# Minibinder mutations against a phage tail collar domain-containing protein

The target is a phage tail collar domain-containing protein from Bacillota, or possibly one domain of it.

Target sequence: MNQILGEIRLIVYDDIPVGWMKCEGQSLDINKYPLLYMIMGTKFGQDGKYQFSLPDLREKAPPGLIYCISTEGSLPAIQGDGEREGMEG

Starting binder sequence: SEEDDEIADKLIGKMDKALKKIYKAILKYRRTNNAEAIIEMVEKYKKELEEEVKKPGSDSEEFKKLMKNIRNVFEEVKKFIKKEFLNQ

Modelled complex:
Amino acid sequence: MNQILGEIRLIVYDDIPVGWMKCEGQSLDINKYPLLYMIMGTKFGQDGKYQFSLPDLREKAPPGLIYCISTEGSLPAIQGDGEREGMEG
Amino acid sequence: SEEDDEIADKLIGKMDKALKKIYKAILKYRRTNNAEAIIEMVEKYKKELEEEVKKPGSDSEEFKKLMKNIRNVFEEVKKFIKKEFLNQ
């Protein structure tokens, strides 16, 4: 199953799939999650110079679910060019 | 030192700006249809950052770790582009 890097989804609280992380406002090292840092930057905060923060979405989630972000995967198709067909070359 | 902290702030800021430009280029890949050009952009920004520190010769272990981490960030971005757009 191909993940979309940086995608946020609701996940059942007890079953966090491999390659996903809870959005609890934690700081991540840039050198450990460089692709996620490229996508997110520091828009949700930065506790240290070499870190960036995930959003804290715990209070936004319904009971029994938690928002998680994909730390791996591909990028989605570009939204502004929805008419792209067979242009991989 | 305060000088090392100032250099680190400058380098991290430049890396962040470079990554934002690279990300925009990746999102517009369909228009450029040239992943090799994006890889060359990554290499260009990496070299520019390396040139920024060449002159001061910081010897601190923290500074060495910073430069290693910056290089790793650009290498991982390059690998991602190759895997996703060049099937490498």

All structures and binding effects described here are predicted by computation, and none is measured.

## 1. D16E and Y23A

With D16E and Y23A in the binder's first helix, predicted affinity is lower than at the start. E16 trades aspartate's hydrogen bond to target Y37 for bonds to T42. A23 still touches target M38 but loses I39 and L75, and binder E84 loses its bond to target S74. The reduced hydrophobic contact may be responsible, though the paired mutations cannot be separated here.

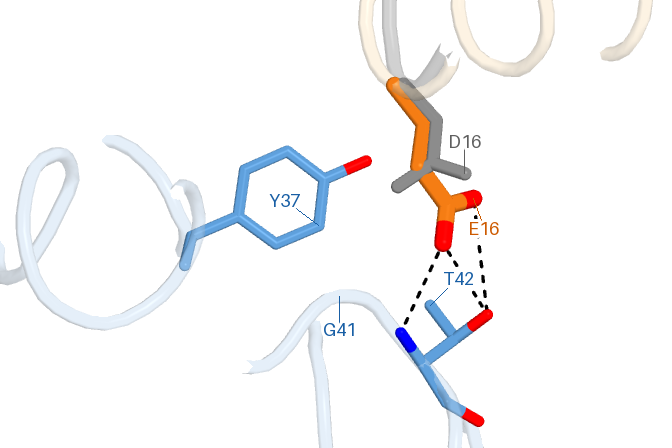
D16E beside target Y37, G41 and T42, with the old binder laid onto the new pose, the old side chain gray, the new one orange and target residues blue. These views use one predicted model apiece and draw its polar contacts as dashes; the description keeps to bonds found in a majority of the models.

## 2. R30L

R30L leaves the binder far behind in the prediction. The arginine, in helix 1, only grazes target I78 and D81, yet the leucine variant has no reliable bound structure. Positive charge near D81 may matter, but such faint contacts do not explain the size of the drop.

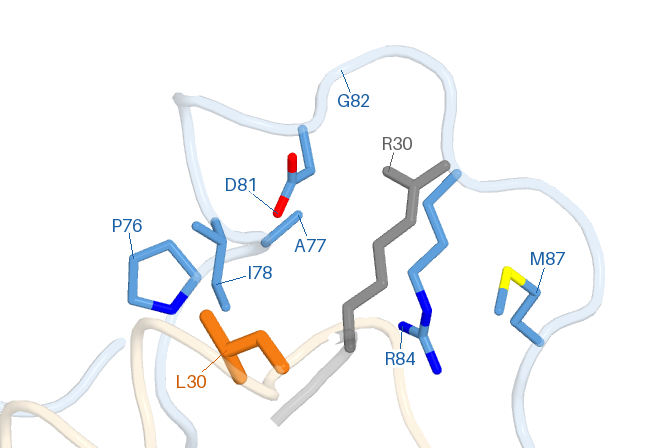
R30L near target P76, I78 and D81, with the variant laid onto the earlier pose.

## 3. D9S

Predicted affinity is essentially unchanged by D9S. Serine gives up a salt bridge from helix 1 to target K49, while binder R30 gains a hydrogen bond to the backbone of target P76. The bridge appears dispensable, perhaps because binder D5 also pairs with K49.

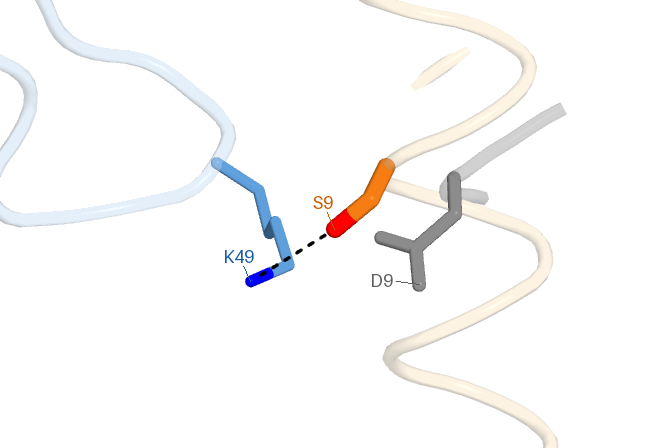
D9S beside target K49.

## 4. D16S

D16S comes out level with the running best in the prediction. Aspartate hydrogen-bonds to target Y37, whereas serine hardly reaches it, so that bond seems to contribute little.

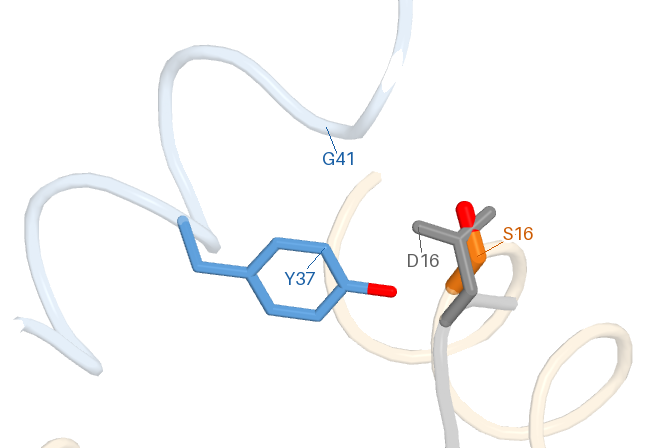
D16S beside target Y37 and G41.

## 5. N69S and V77R

Together, N69S and V77R in helix 3 give much lower predicted affinity. N69 originally hydrogen-bonds to target N31, and V77 rests against target M38; the variant cannot be placed with confidence. A long, charged arginine plausibly fits poorly against methionine, although N69S may also contribute.

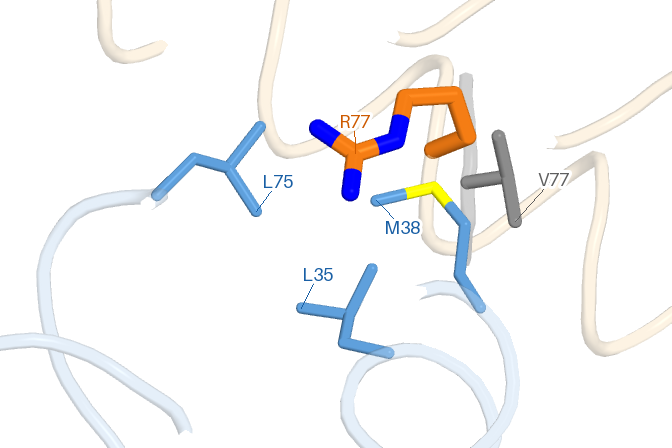
V77R near target L35, M38 and L75.

## 6. R30G and E84Q

The R30G and E84Q variant falls far behind in the prediction. No dependable complex emerges to replace the light contacts of binder R30 or the hydrogen bond from binder E84 to target S74. Glycine can weaken a helix, and the result echoes R30L, but neither mutation is isolated.

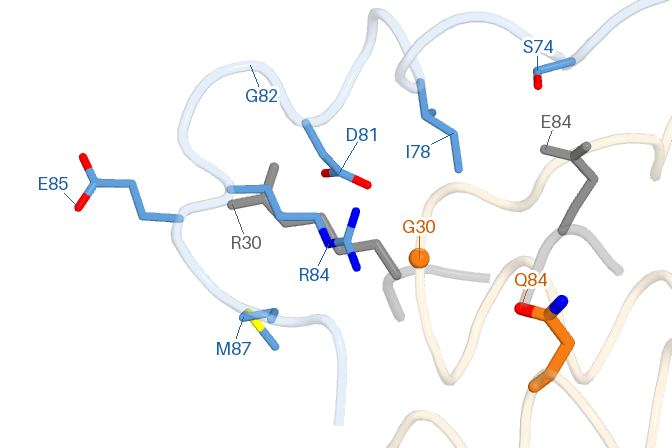
R30G and E84Q near target S74, I78 and D81, with the variant laid onto the earlier pose.

## 7. I12Q and N33S

Predicted affinity is lower with I12Q and N33S. In helix 1, I12 lies against target K49 and Y50; glutamine gives up both and hydrogen-bonds to Q46 instead. Binder position 33, in a loop, has no consistent target contact in either form. Lost nonpolar packing at 12 is the likelier cause, though an effect on the loop remains possible.

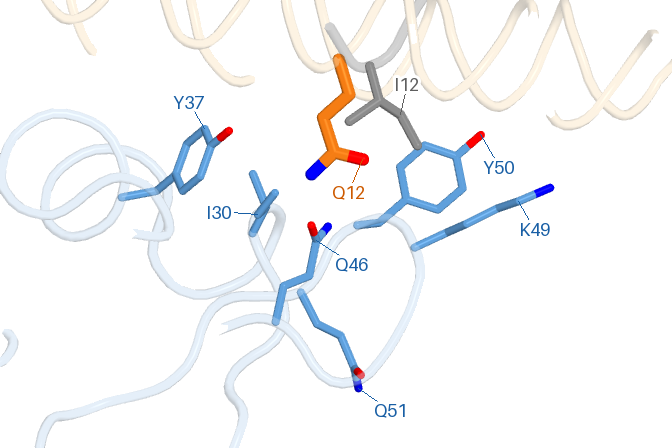
I12Q among target Q46, K49 and Y50.

## 8. L19Q

L19Q comes out behind in the prediction. Like leucine, this helix 1 glutamine contacts target Y37 and M38, and it adds G41 and a hydrogen bond to the M38 backbone. However, the binder shifts: its Y23 and I26 leave M38 as I22, L27 and I81 make new contacts. The polar amide probably disturbs a better hydrophobic fit.

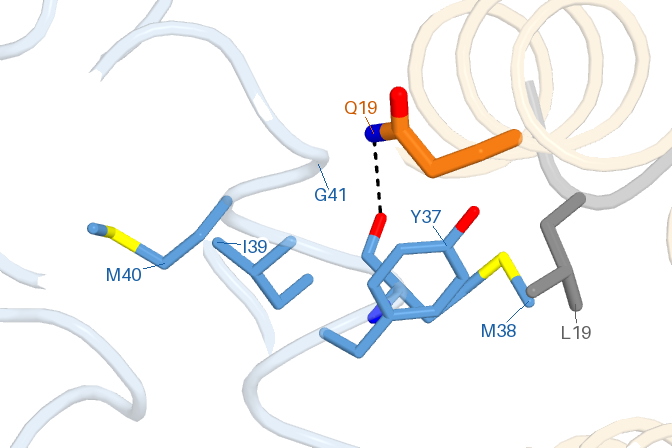
L19Q beside target Y37, M38 and G41.

## 9. Y23V

Y23V gives lower predicted affinity. Valine keeps contact with target M38 and I39 but does not reach L75. Together with the alanine variant in trial 1, this suggests that the patch needs a large side chain at binder position 23.

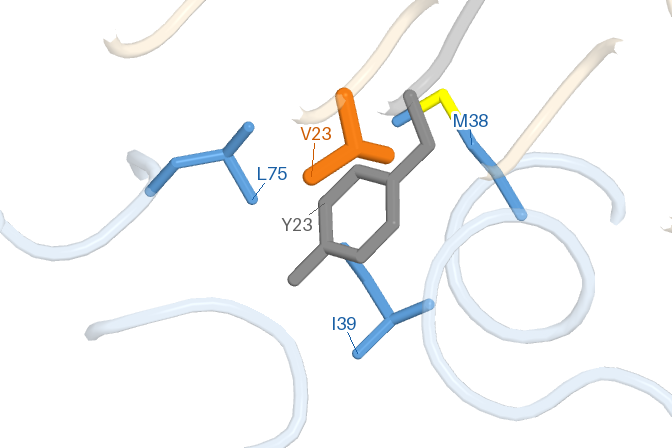
Y23V beside target M38, I39 and L75.

## 10. I26F

The prediction puts I26F behind the running best. This helix 1 position switches from target M38 to L75, and the salt bridge to target K49 passes from binder D9 to E62. The ring may be too bulky to preserve isoleucine's fit against M38.

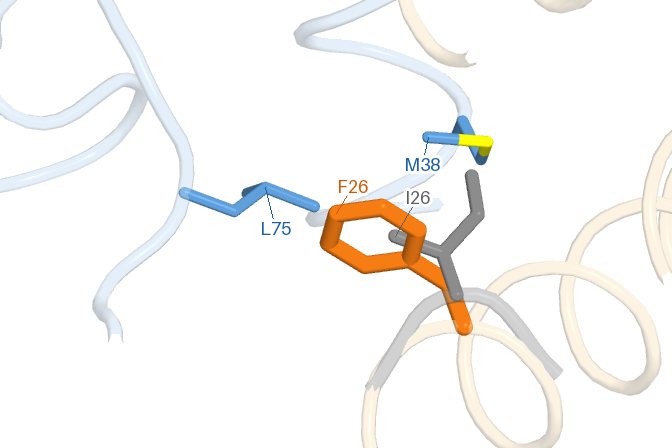
I26F beside target M38 and L75.

## 11. R31K and E62K

Predicted affinity is far lower with R31K and E62K. Beforehand, binder R31 in helix 1 just brushes target D81, and E62 in helix 3 just brushes Y50. The variant's placement is uncertain. Reversing the charge at 62 could repel target K49, but the contacts do not establish which mutation matters.

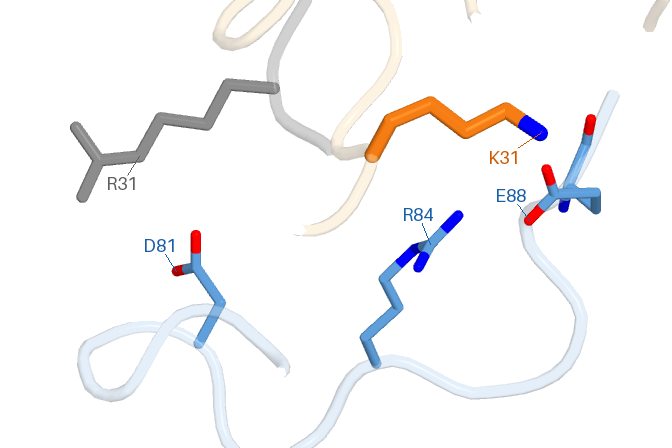
R31K near target D81, R84 and E88, with the variant laid onto the earlier pose.

## 12. E76G and V77A

Combining E76G and V77A puts the binder far behind in the prediction. The original residues cover target P34 and M38, respectively, and the variant has no reliable binding position. Trimming both probably removes packing, while glycine may also destabilize helix 3.

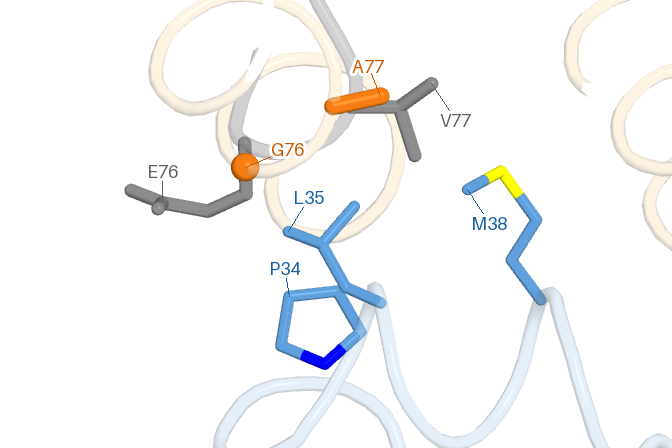
E76G and V77A near target P34, L35 and M38.

## 13. D16E

With D16E alone, predicted affinity is higher, and this variant becomes the running best. Glutamate replaces the hydrogen bond to target Y37 with bonds to the side chain and backbone of T42, while lying against Y37, G41 and T42. Its extra methylene apparently brings that loop within reach.

Elsewhere, binder R30 and N72 gain hydrogen bonds to target P76 and N31, respectively, and binder E84 loses its bond to S74. The result points to Y23A as the liability in trial 1.

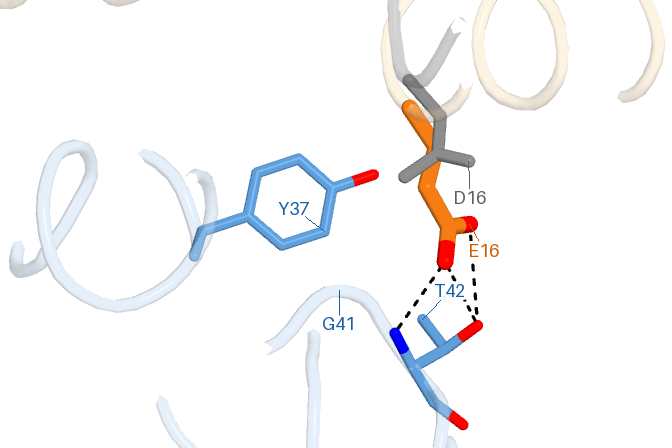
D16E beside target Y37, G41 and T42.

## 14. E84Y

E84Y comes out behind the new running best in the prediction. Glutamate, near the end of helix 3, touches target S74 and hydrogen-bonds to the L75 backbone; tyrosine only rests against L75. A bulky ring may suit this loop less well than a flexible polar side chain.

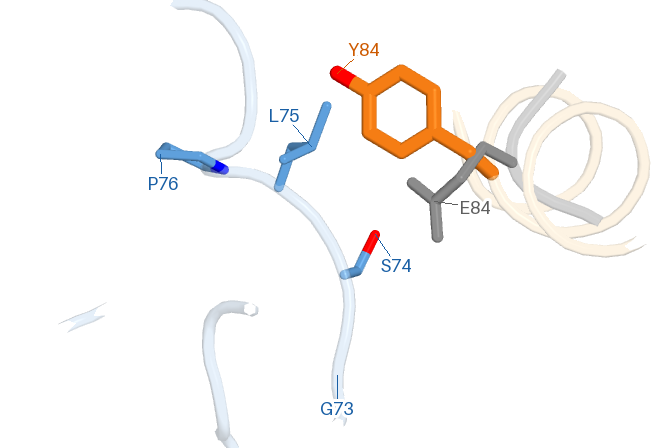
E84Y beside target S74, L75 and P76.

## 15. E16N

Predicted affinity is much lower after E16N. Asparagine returns to hydrogen-bonding with target Y37 and loses G41 and T42, while binder I26 loses contact with target L75. Like aspartate and serine, it seems too short to reach T42, though that may not explain the whole drop.

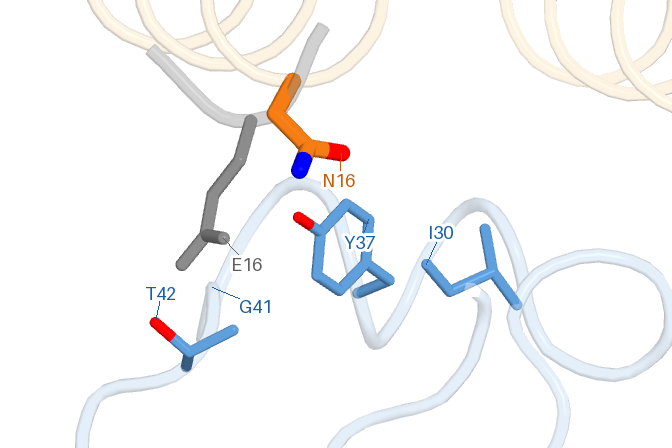
E16N beside target Y37, G41 and T42.

## 16. I12L and N72H

The I12L and N72H pair comes out ahead in the prediction, and both join E16 in the running best. Leucine preserves the nonpolar packing against target K49 and Y50. In helix 3, N72 already hydrogen-bonds to target N31; histidine bonds to its backbone and also packs against it, while binder N69 loses its own bond to N31. The gain could come from leucine's shape, histidine's broader contact or both.

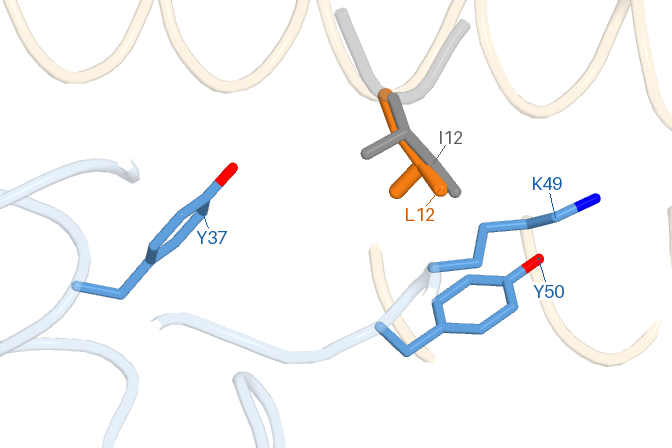
I12L beside target Y37, K49 and Y50.

## 17. N69V

N69V makes no appreciable difference to predicted affinity and is not kept. Asparagine and valine both lie against target Y50, suggesting that this contact does not require a polar group.

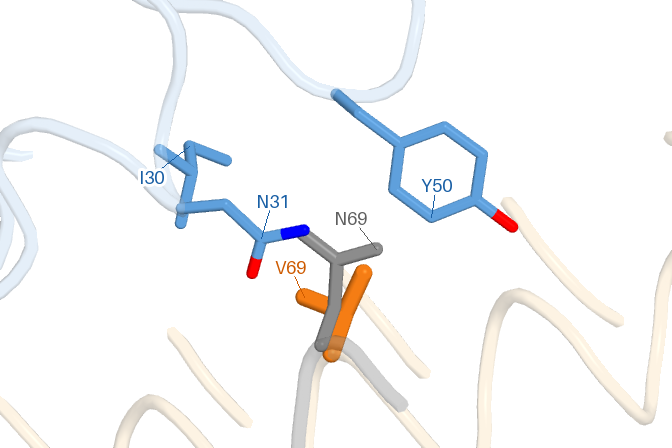
N69V near target I30, N31 and Y50.

## 18. N69T and E84Q

With N69T and E84Q, the binder stays about level in the prediction, so neither is carried forward. Threonine keeps target Y50 and adds a hydrogen bond to N31. Glutamine keeps target S74 but loses L75, including the backbone bond. The two effects may be small or may cancel.

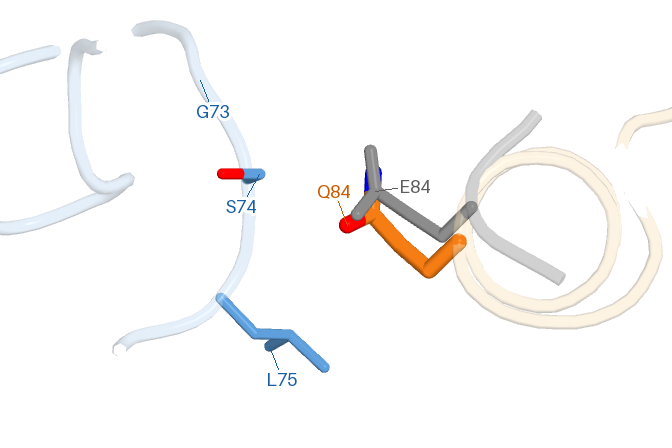
E84Q beside target G73, S74 and L75.

## Final design

The best design overall is that of trial 16, carrying I12L, D16E and N72H. Its predicted affinity is much higher than at the start, and its interface is modelled with confidence.

Final binder sequence: SEEDDEIADKLLGKMEKALKKIYKAILKYRRTNNAEAIIEMVEKYKKELEEEVKKPGSDSEEFKKLMKNIRHVFEEVKKFIKKEFLNQ

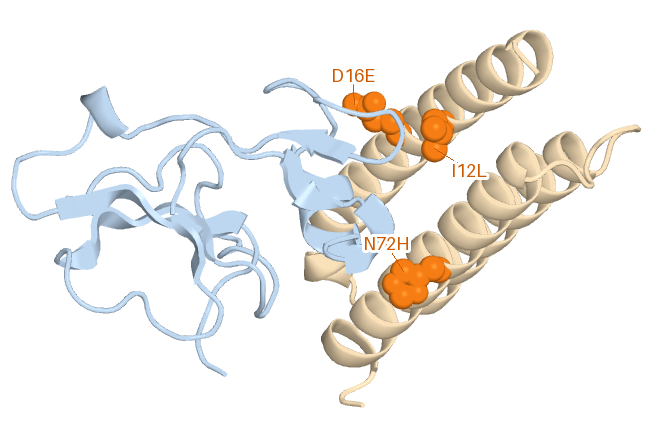
The final complex, with the target pale blue, the binder pale orange and the side chains that differ from the start as orange spheres.

## What the target wants from a binder

The predictions favor hydrophobic coverage of target Y37, M38, I39 and L75 by binder L19, Y23 and I26: a nonpolar residue at 19, a large one at 23 and isoleucine rather than phenylalanine at 26. From helix 3, V73, E76, V77 and F80 extend this coverage over target P34, L35 and M38, although none is tested alone.

Around that core, the clearest predicted preference is glutamate at binder position 16, long enough to hydrogen-bond to target T42. Leucine at 12, against target K49 and Y50, and histidine at 72, against target N31, are favored as a pair. Binder R30, which meets target P76 and I78 in the final model, appears worth keeping, as does a flexible polar residue at 84. Positions 9 and 69 tolerate the substitutions tested singly.

The predictions argue against shortening binder residue 16 or 23, placing glutamine at 19, or putting tyrosine at 84. Glutamine at 12, lysine at 31 or 62, glycine at 30 or 76, and alanine or arginine at 77 also warrant caution, though each appears only alongside another mutation.